# Side-chain changes in an antibody Fv against a CHY-type domain protein

The target was a CHY-type domain-containing protein from Corynebacterium.

Target sequence: MKIRGAIDAEGRCKHWHSPLDVVANKCANCGEYFACALCHAELTDHEFGPMLVDAPAALCGSCDLEMDYRLYSSVEACPQCGHMFNPGCSAHAGIYFQVTS

Starting Fv, numbered sequentially along each chain: VH: QVQLQQWGAGLLKPSETLSLTCAVYGGSFSHYYWSWIRQPPGKGLEWIGEITPSGSTNYNPSLKSRVTMSVDTSKNQFSLKVSSVTAADTAVYFCARILSDFGELDVWGKGTTVTVSS VL: QSVLTQPPSASGTPGQRVSISCSGSSSYIGKYIVWWYQQLPGTAPKLLIFFNKHRPSGVPDRFSGSKSGTSASLAISGLRSEDEADYYCAARLLKENISVFGTGTKVTVL

Computed backbone of the complex, before any changes:
């Protein structure tokens, strides 16, 4: 899977690249995966479009598993490869997915 | 719940080095970036810079020549030094947590008043 | 260094809508992510709006943010006396990967 803005093979970017920052998100407006929304803002001329909650739009950069919101929000690690995810990401769900809150 | 406690010398003479420390309680140090912000009396906020847990920094270009930030991961602390202070460095200094890849400052310390005498 | 310009003050009566602009050069605002912070008298700032328009948990929905072309805006609908505070926009300079605060707006509730 190609992740725009990544600086390594697991999808970390220059804005945020701790060991746990391997999750990329798909923009509904262009259909591409980005390492983070700041990468999207830098590389594109449109706003980040949130995906439907049942669309596969969160990507584990370590093993390329695609997840919908329900799966992604329910796990602390990739269910396929076991790589830990950053626990702070839930605050940003409304940027990446069409959630009600 | 994450709390930031900050401390350092509050009264300095011109040409001295300002030194402040911020300790992080009740949350992860290694999963976030950390920032210092200052506010001169009666004036607006000025971003000083940011530091990662690995010690990488970005500084406000207008202050970069005089500013050094550091981390002590064993103590969950990060620090600010501003060299060659003048009266213009008199301000309330805040430490803050950078929540995520967007750079938002979601948790703030209570502030430390630093006065540089004339 | 980039400057984000805000009006120095804004005022309204309880129940009114107050809007605060945040302006930079078109190359800055059009490409940059905007945050808003509220600073009540004598306190540290508090995150009010992130990523142009999103509210953290606990921020009332009468606070709203928008960005259009060269300008960002914070609106306070249903103005209340507890909204009397200083408000700062902030932006990330994406190429430099640094942050800058706006000049600040004092909101007075009449």
């Amino acid at each position: 899977m190609k992740i725009r803005g990544a600086i390594d093979a697991e999808g970390r970017c220059k804005h945020w690249h701790s060991p746990l920052d391997v999750v990329a998100n798909k923009c509904a407006n262009c259909g591409e995966y980005f390492a983070c929304a700041l990468c999207h803002a830098e590389l594109t001329d449109h706003e980040f479009g949130p995906m439907l909650v049942d669309a596969p739009a969160a990507l584990c950069g370590s093993c390329d598993l695609e997840m919908d919101y329900r799966l992604y929000s329910s796990v602390e690690a990739c269910p396929q490869c076991g790589h830990m995810f950053n626990p702070g990401c839930s605050a940003h769900a409304g940027i990446y997915f069409q959630v009600t809150s | 719940q994450v709390q930031l406690q900050q401390w350092g010398a509050g009264l300095l003479k011109p040409s001295e080095t300002l030194s402040l420390t911020c300790a992080v309680y009740g949350g992860s140090f290694s999963h976030y970036y950390w920032s210092w912000i200052r506010q001169p009396p009666g004036k607006g906020l000025e971003w000083i810079g940011e530091i990662t847990p690995s010690g990488s920094t970005n500084y406000n270009p207008s202050l970069k020549s005089r500013v050094t930030m550091s981390v002590d991961t064993s103590k969950n602390q990060f620090s600010l030094k501003v060299s060659s202070v003048t009266a213009a460095d008199t301000a309330v200094y805040f430490c803050a947590r950078i929540l995520s890849d967007f750079g938002e400052l979601d948790v703030w310390g209570k502030g430390t008043t630093v006065t540089v005498s004339s | 260094q980039s400057v984000l310009t805000q009006p120095p003050s804004a005022s309204g009566t309880p129940g009114q809508r107050v809007s605060i602009s945040c302006s930079g050069s078109s190359s800055y605002i059009g490409k940059y992510i905007v945050w808003w912070y509220q600073q009540l008298p004598g306190t540290a700032p508090k995150l009010l709006i992130f990523f142009n328009k999103h509210r953290p948990s606990g921020v009332p929905d009468r606070f709203s943010g928008s960005k259009s072309g060269t300008s960002a805006s914070l609106a306070i609908s249903g103005l209340r006396s507890e909204d009397e505070a200083d408000y700062y926009c902030a932006a990330r300079l994406l190429k430099e990967n640094i942050s800058v605060f706006g000049t600040g707006t004092k909101v007075t509730v009449l």

All structures and effects on binding described here were computed, and none was tested experimentally.

## Design 1: light His54Tyr

Light His54Tyr was predicted to leave binding about the same. The starting Fv had no reliable pose, so its contacts could not be compared. In CDR-L2, the tyrosine hydrogen-bonded to the backbone of target Gly94 and lay against Gly94 and Ile95. These contacts brought no clear advantage, and the start remained the running best.

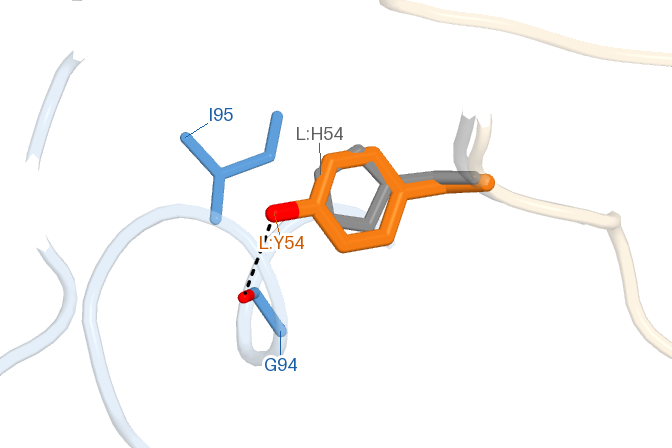
Light His54Tyr beside target Gly94 and Ile95, with the old side chain gray, the new one orange and target residues blue. The close-ups each come from a single predicted structure, whose polar contacts are dashed; the discussion ignores those that don't recur across predictions.

## Design 2: light Tyr28Asn

The prediction for light Tyr28Asn was no appreciable difference. The asparagine, in CDR-L1, made no consistent contact with the target, and the change was set aside.

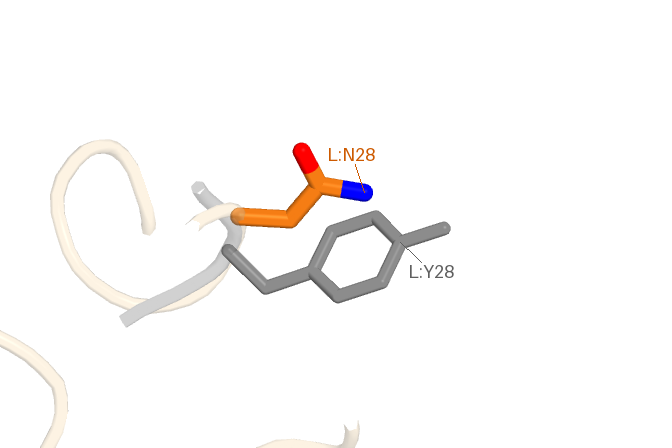
Light Tyr28Asn, with no target residue near enough to draw.

## Design 3: heavy Leu99Val

With heavy Leu99Val, predicted binding became far better. The Fv now had a defined pose, with this CDR-H3 valine against target His92. A shorter, β-branched side chain may have helped the loop settle in this sequence context, although that contact alone did not explain so large a gain. This design became the running best.

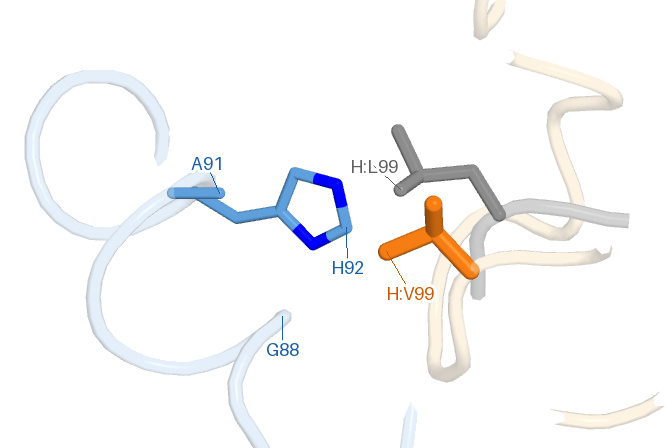
Heavy Leu99Val near target Gly88, Ala91 and His92.

## Design 4: light Phe51Leu

For light Phe51Leu, binding was expected to fall sharply. The CDR-L2 phenylalanine had rested against target Ala37, whereas the leucine variant could not be placed reliably. The broad, flat ring probably supplied a fit that leucine could not reproduce, and it was retained.

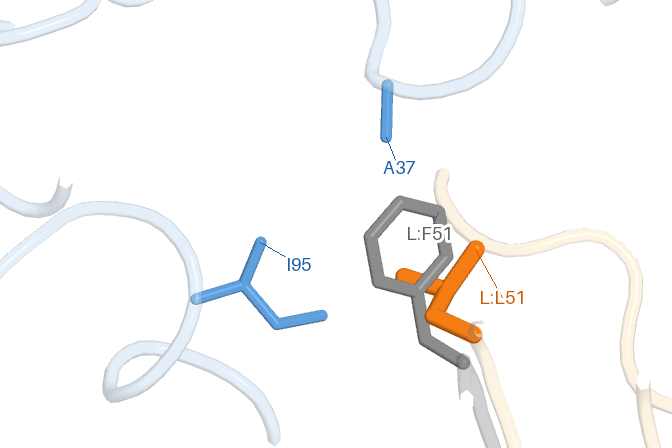
Light Phe51Leu with target Ala37 and Ile95.

## Design 5: light His54Pro

The light His54Pro variant was predicted to bind about as strongly as the running best. Proline gave up the histidine's contact with target Ile95, while light Ile33 and Phe51 lost target Ala41 and Ala37, respectively. New packing between heavy Glu104 and target His92 may have compensated. Histidine was kept.

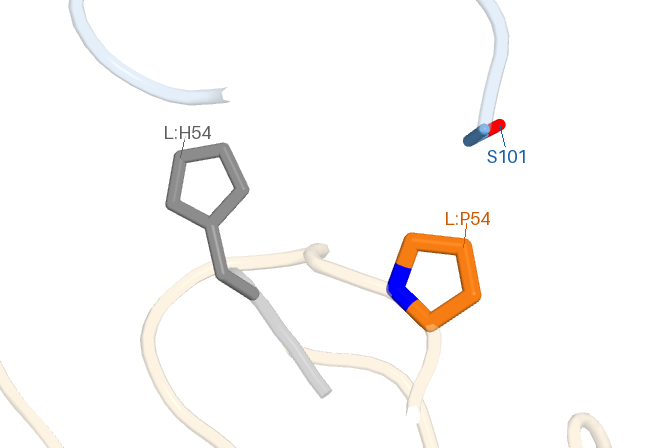
Light His54Pro near target Ser101, with the old binder superimposed on the new pose.

## Design 6: heavy Asp101Leu

Heavy Asp101Leu was predicted to hurt binding severely. This CDR-H3 aspartate had packed against target Cys36 and Tyr96 and hydrogen-bonded to Tyr96 and the Ala37 backbone, while its own backbone bonded to target Trp16. With leucine, no dependable pose emerged. Leucine has a similar shape but no side-chain oxygens, suggesting that the polar contacts mattered. Aspartate stayed.

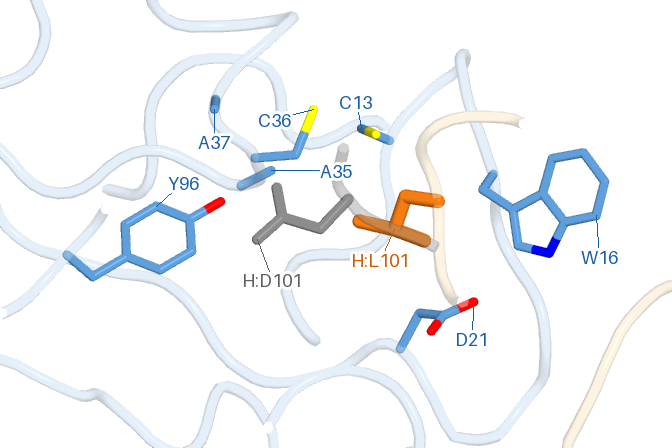
Heavy Asp101Leu among target residues including Trp16, Cys36, Ala37 and Tyr96.

## Design 7: heavy Thr52Glu

The prediction for heavy Thr52Glu was better binding. In CDR-H2, threonine had only grazed target His17. Glutamate packed against His17 and Ser18, hydrogen-bonding to the former and to the backbone of the latter. Its extra length apparently brought hydrogen-bond acceptors within reach of this target loop. The change joined heavy Val99 in the running best.

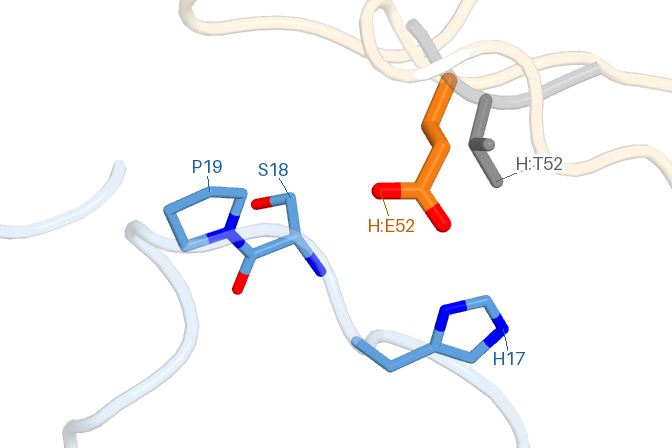
Heavy Thr52Glu beside target His17, Ser18 and Pro19.

## Design 8: heavy Ser56Gly

With heavy Ser56Gly, modelled binding stayed roughly where it was. The CDR-H2 serine had merely brushed target His17, and glycine made no lasting contact, so little seemed to be lost. The change was not carried forward.

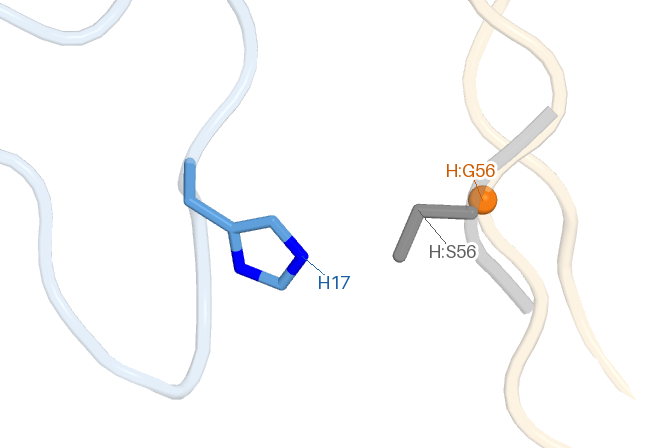
Heavy Ser56Gly near target His17.

## Design 9: heavy Gly103Leu

For heavy Gly103Leu, binding was expected to drop steeply. The CDR-H3 glycine had scarcely touched target Trp16. Leucine packed against Trp16 and Leu38, and the heavy Ser100 backbone gained a hydrogen bond to target His92. However, heavy Tyr33 and Ser100 both lost hydrogen bonds to target Asp21, and Tyr33 lost its packing against target Ser18. The added bulk probably displaced more valuable interactions, so glycine remained.

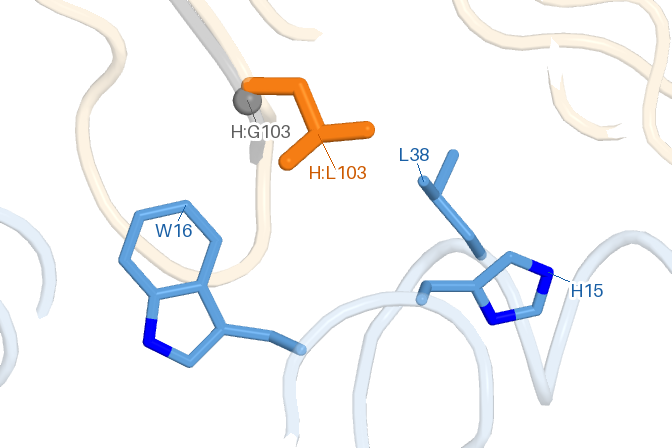
Heavy Gly103Leu with target His15, Trp16 and Leu38.

## Design 10: heavy Asp101Thr

The heavy Asp101Thr variant was predicted to bind less strongly than the running best. Threonine preserved the hydrogen bonds to target Trp16 and Tyr96 and the contact with Cys36, but lost the Ala37 backbone bond and the packing against Tyr96. A hydroxyl seemed to replace only part of the carboxylate's role, and the change was dropped.

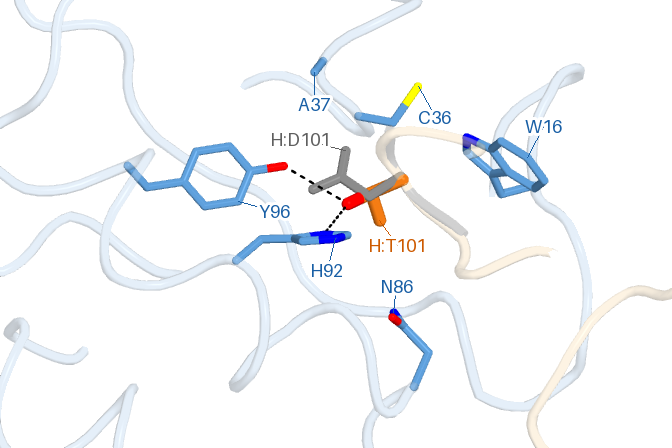
Heavy Asp101Thr among target residues including Trp16, Cys36, Ala37 and Tyr96.

## Design 11: heavy Ser100Pro

Heavy Ser100Pro was predicted to help binding. The CDR-H3 serine had contacted target Trp16 and hydrogen-bonded to Asp21 and Asn86. Proline surrendered those bonds but nestled against Trp16, Asn86 and Pro87. Elsewhere, light Lys53 gained a salt bridge to target Glu47, and light Phe51 replaced light Ile33 against target Leu38. The ring may have both improved packing and stiffened the loop. This design became the running best.

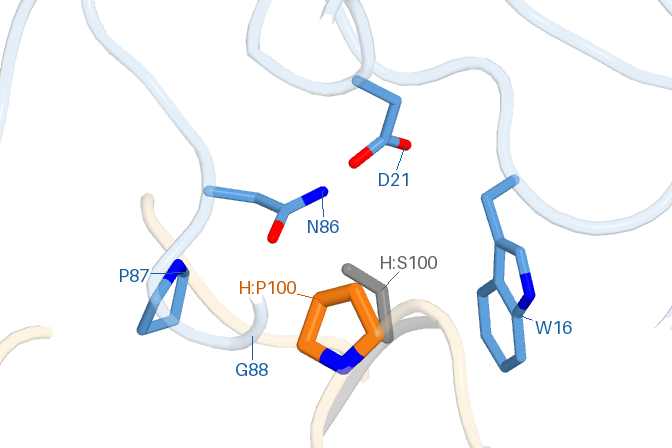
Heavy Ser100Pro with target Trp16, Asp21, Asn86, Pro87 and Gly88.

## Design 12: heavy Val99Leu

The prediction for heavy Val99Leu, a reversion, was little difference. Leucine kept valine's contact with target His92 and added Pro87 and Gly88, while heavy Pro100 lost its contact with Pro87. Valine's earlier advantage thus appeared to depend on context, perhaps fading once heavy Glu52 and Pro100 supported the pose. Valine was retained.

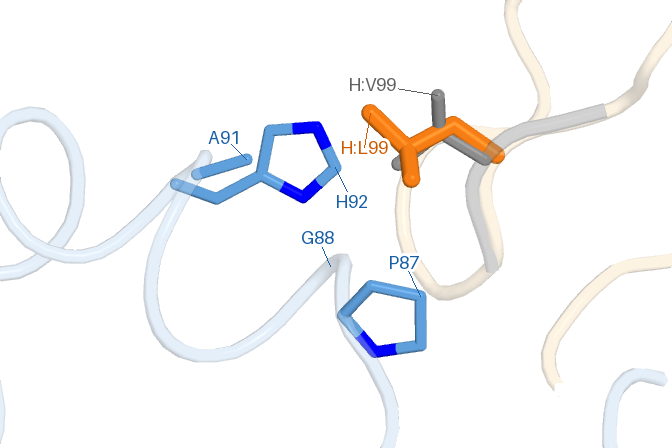
Heavy Val99Leu near target Pro87, Gly88, Ala91 and His92.

## Design 13: heavy Asp101Glu

With heavy Asp101Glu, predicted binding worsened. The backbone bond to target Trp16 survived, but glutamate exchanged target Cys36, Ala37 and Tyr96 for a hydrogen bond to Asn86 and contact with Gly88, approaching the like-charged Asp21. Light Ile33 replaced light Phe51 at target Leu38, and the light Lys53 salt bridge disappeared. Glutamate was probably too long for the aspartate's site and was not kept.

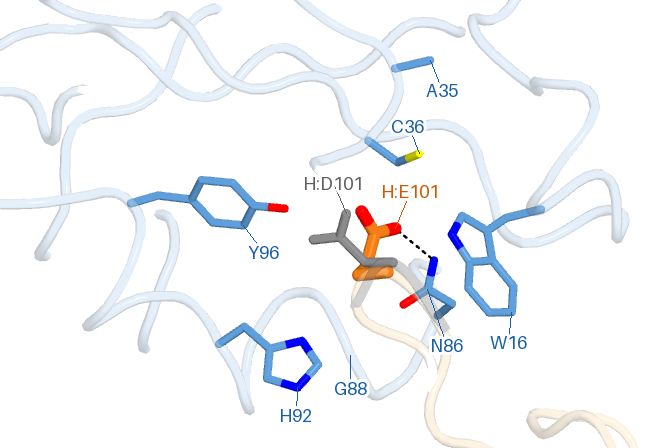
Heavy Asp101Glu among target residues including Trp16, Asn86, Gly88 and Tyr96.

## Design 14: heavy Pro100Gly

For heavy Pro100Gly, binding was expected to fall greatly. Proline's packing against target Trp16, Asn86 and Pro87 gave way to glancing contacts with Trp16 and His92. Heavy Asp101 gained a hydrogen bond to target His92, but light Lys31 lost its bond to the target Thr44 backbone, and light Ile33 again replaced Phe51 at target Leu38. Lost surface and greater flexibility were plausible causes, and proline stayed.

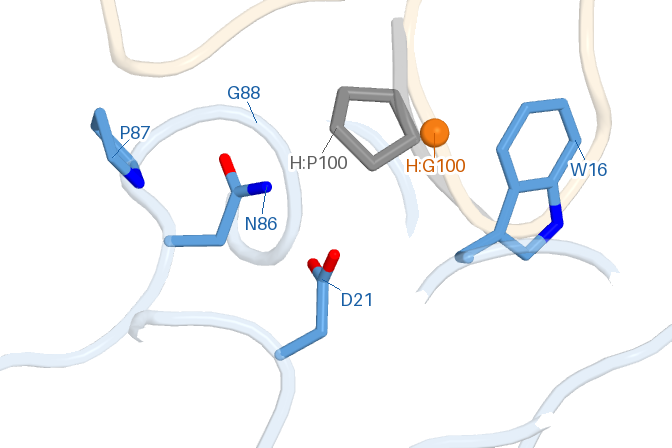
Heavy Pro100Gly with target Trp16, Asp21, Asn86, Pro87 and Gly88.

## Design 15: heavy Val99Gln

The heavy Val99Gln variant was predicted to bind more weakly than the running best. Glutamine left target His92 to lie against Gly88 and hydrogen-bond to its backbone. Heavy Pro100 lost target Pro87, and heavy Ser56 lost a hydrogen bond it had by then formed with target His17. Both valine and leucine had reached His92, suggesting that nonpolar packing there mattered. Valine remained.

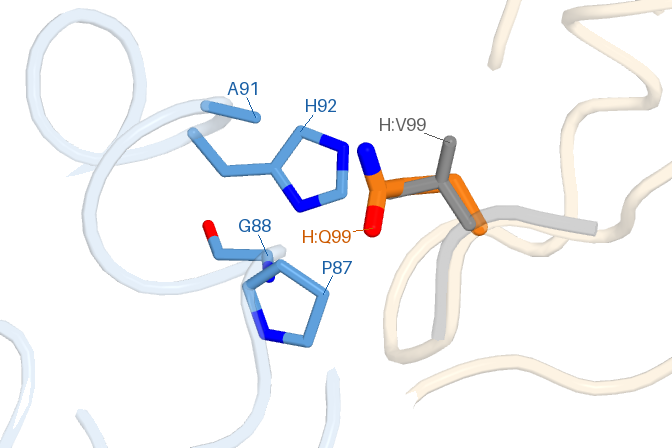
Heavy Val99Gln near target Pro87, Gly88, Ala91 and His92.

## Design 16: light Lys31Leu

Light Lys31Leu was predicted to leave binding essentially unchanged. The CDR-L1 lysine had lain against target Glu42 and hydrogen-bonded to the backbones of Glu42 and Thr44. Leucine made no persistent contact, and heavy Ser56 lost its bond to target His17. These interactions apparently contributed little, perhaps because water could replace them. Lysine was kept.

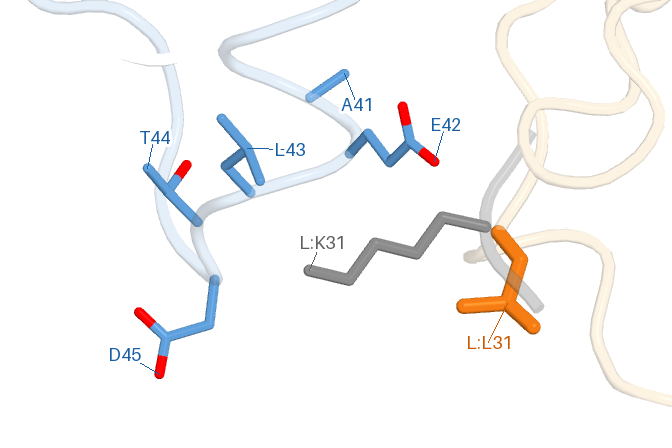
Light Lys31Leu beside target Ala41, Glu42, Leu43, Thr44 and Asp45.

## The final design and what the target favored

The best design overall was design 11, which combined heavy Thr52Glu, Leu99Val and Ser100Pro. It had a confidently modelled interface and was predicted to bind far better than the start.

Final Fv: VH: QVQLQQWGAGLLKPSETLSLTCAVYGGSFSHYYWSWIRQPPGKGLEWIGEIEPSGSTNYNPSLKSRVTMSVDTSKNQFSLKVSSVTAADTAVYFCARIVPDFGELDVWGKGTTVTVSS VL: QSVLTQPPSASGTPGQRVSISCSGSSSYIGKYIVWWYQQLPGTAPKLLIFFNKHRPSGVPDRFSGSKSGTSASLAISGLRSEDEADYYCAARLLKENISVFGTGTKVTVL

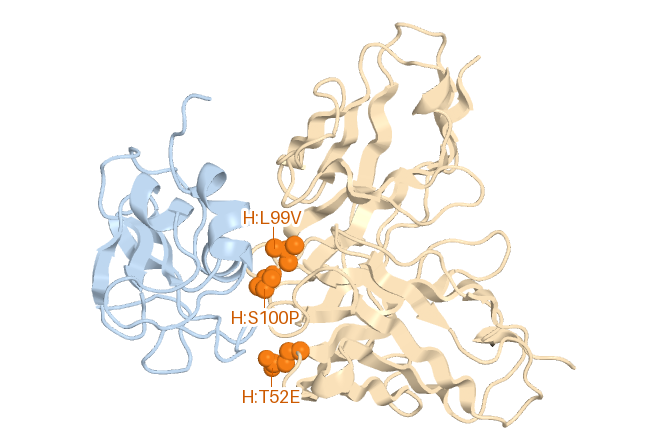
The final complex, with the target pale blue, the binder pale orange and side chains differing from the start as orange spheres.

The predictions favored an interface centered on CDR-H3. They preferred valine or leucine at heavy 99 against target His92, with valine ahead only in the starting background, and proline at heavy 100 against target Trp16, Asn86 and Pro87. Heavy 101 did best with aspartate's short carboxylate, directed toward target Tyr96 and the Ala37 backbone. Heavy Phe102, never varied, lay against target Ala37, His92, Ile95 and Tyr96.

Around this core, the predictions favored glutamate at heavy 52, long enough to reach target His17 and Ser18, and an aromatic ring at light 51 beside target Ala37 and Leu38. Light 28, 31 and 54 and heavy 56 tolerated the changes tried. The predictions argued against bulk at heavy 103, glycine at heavy 100, polar glutamine at heavy 99, loss of the ring at light 51, and a longer or uncharged side chain at heavy 101.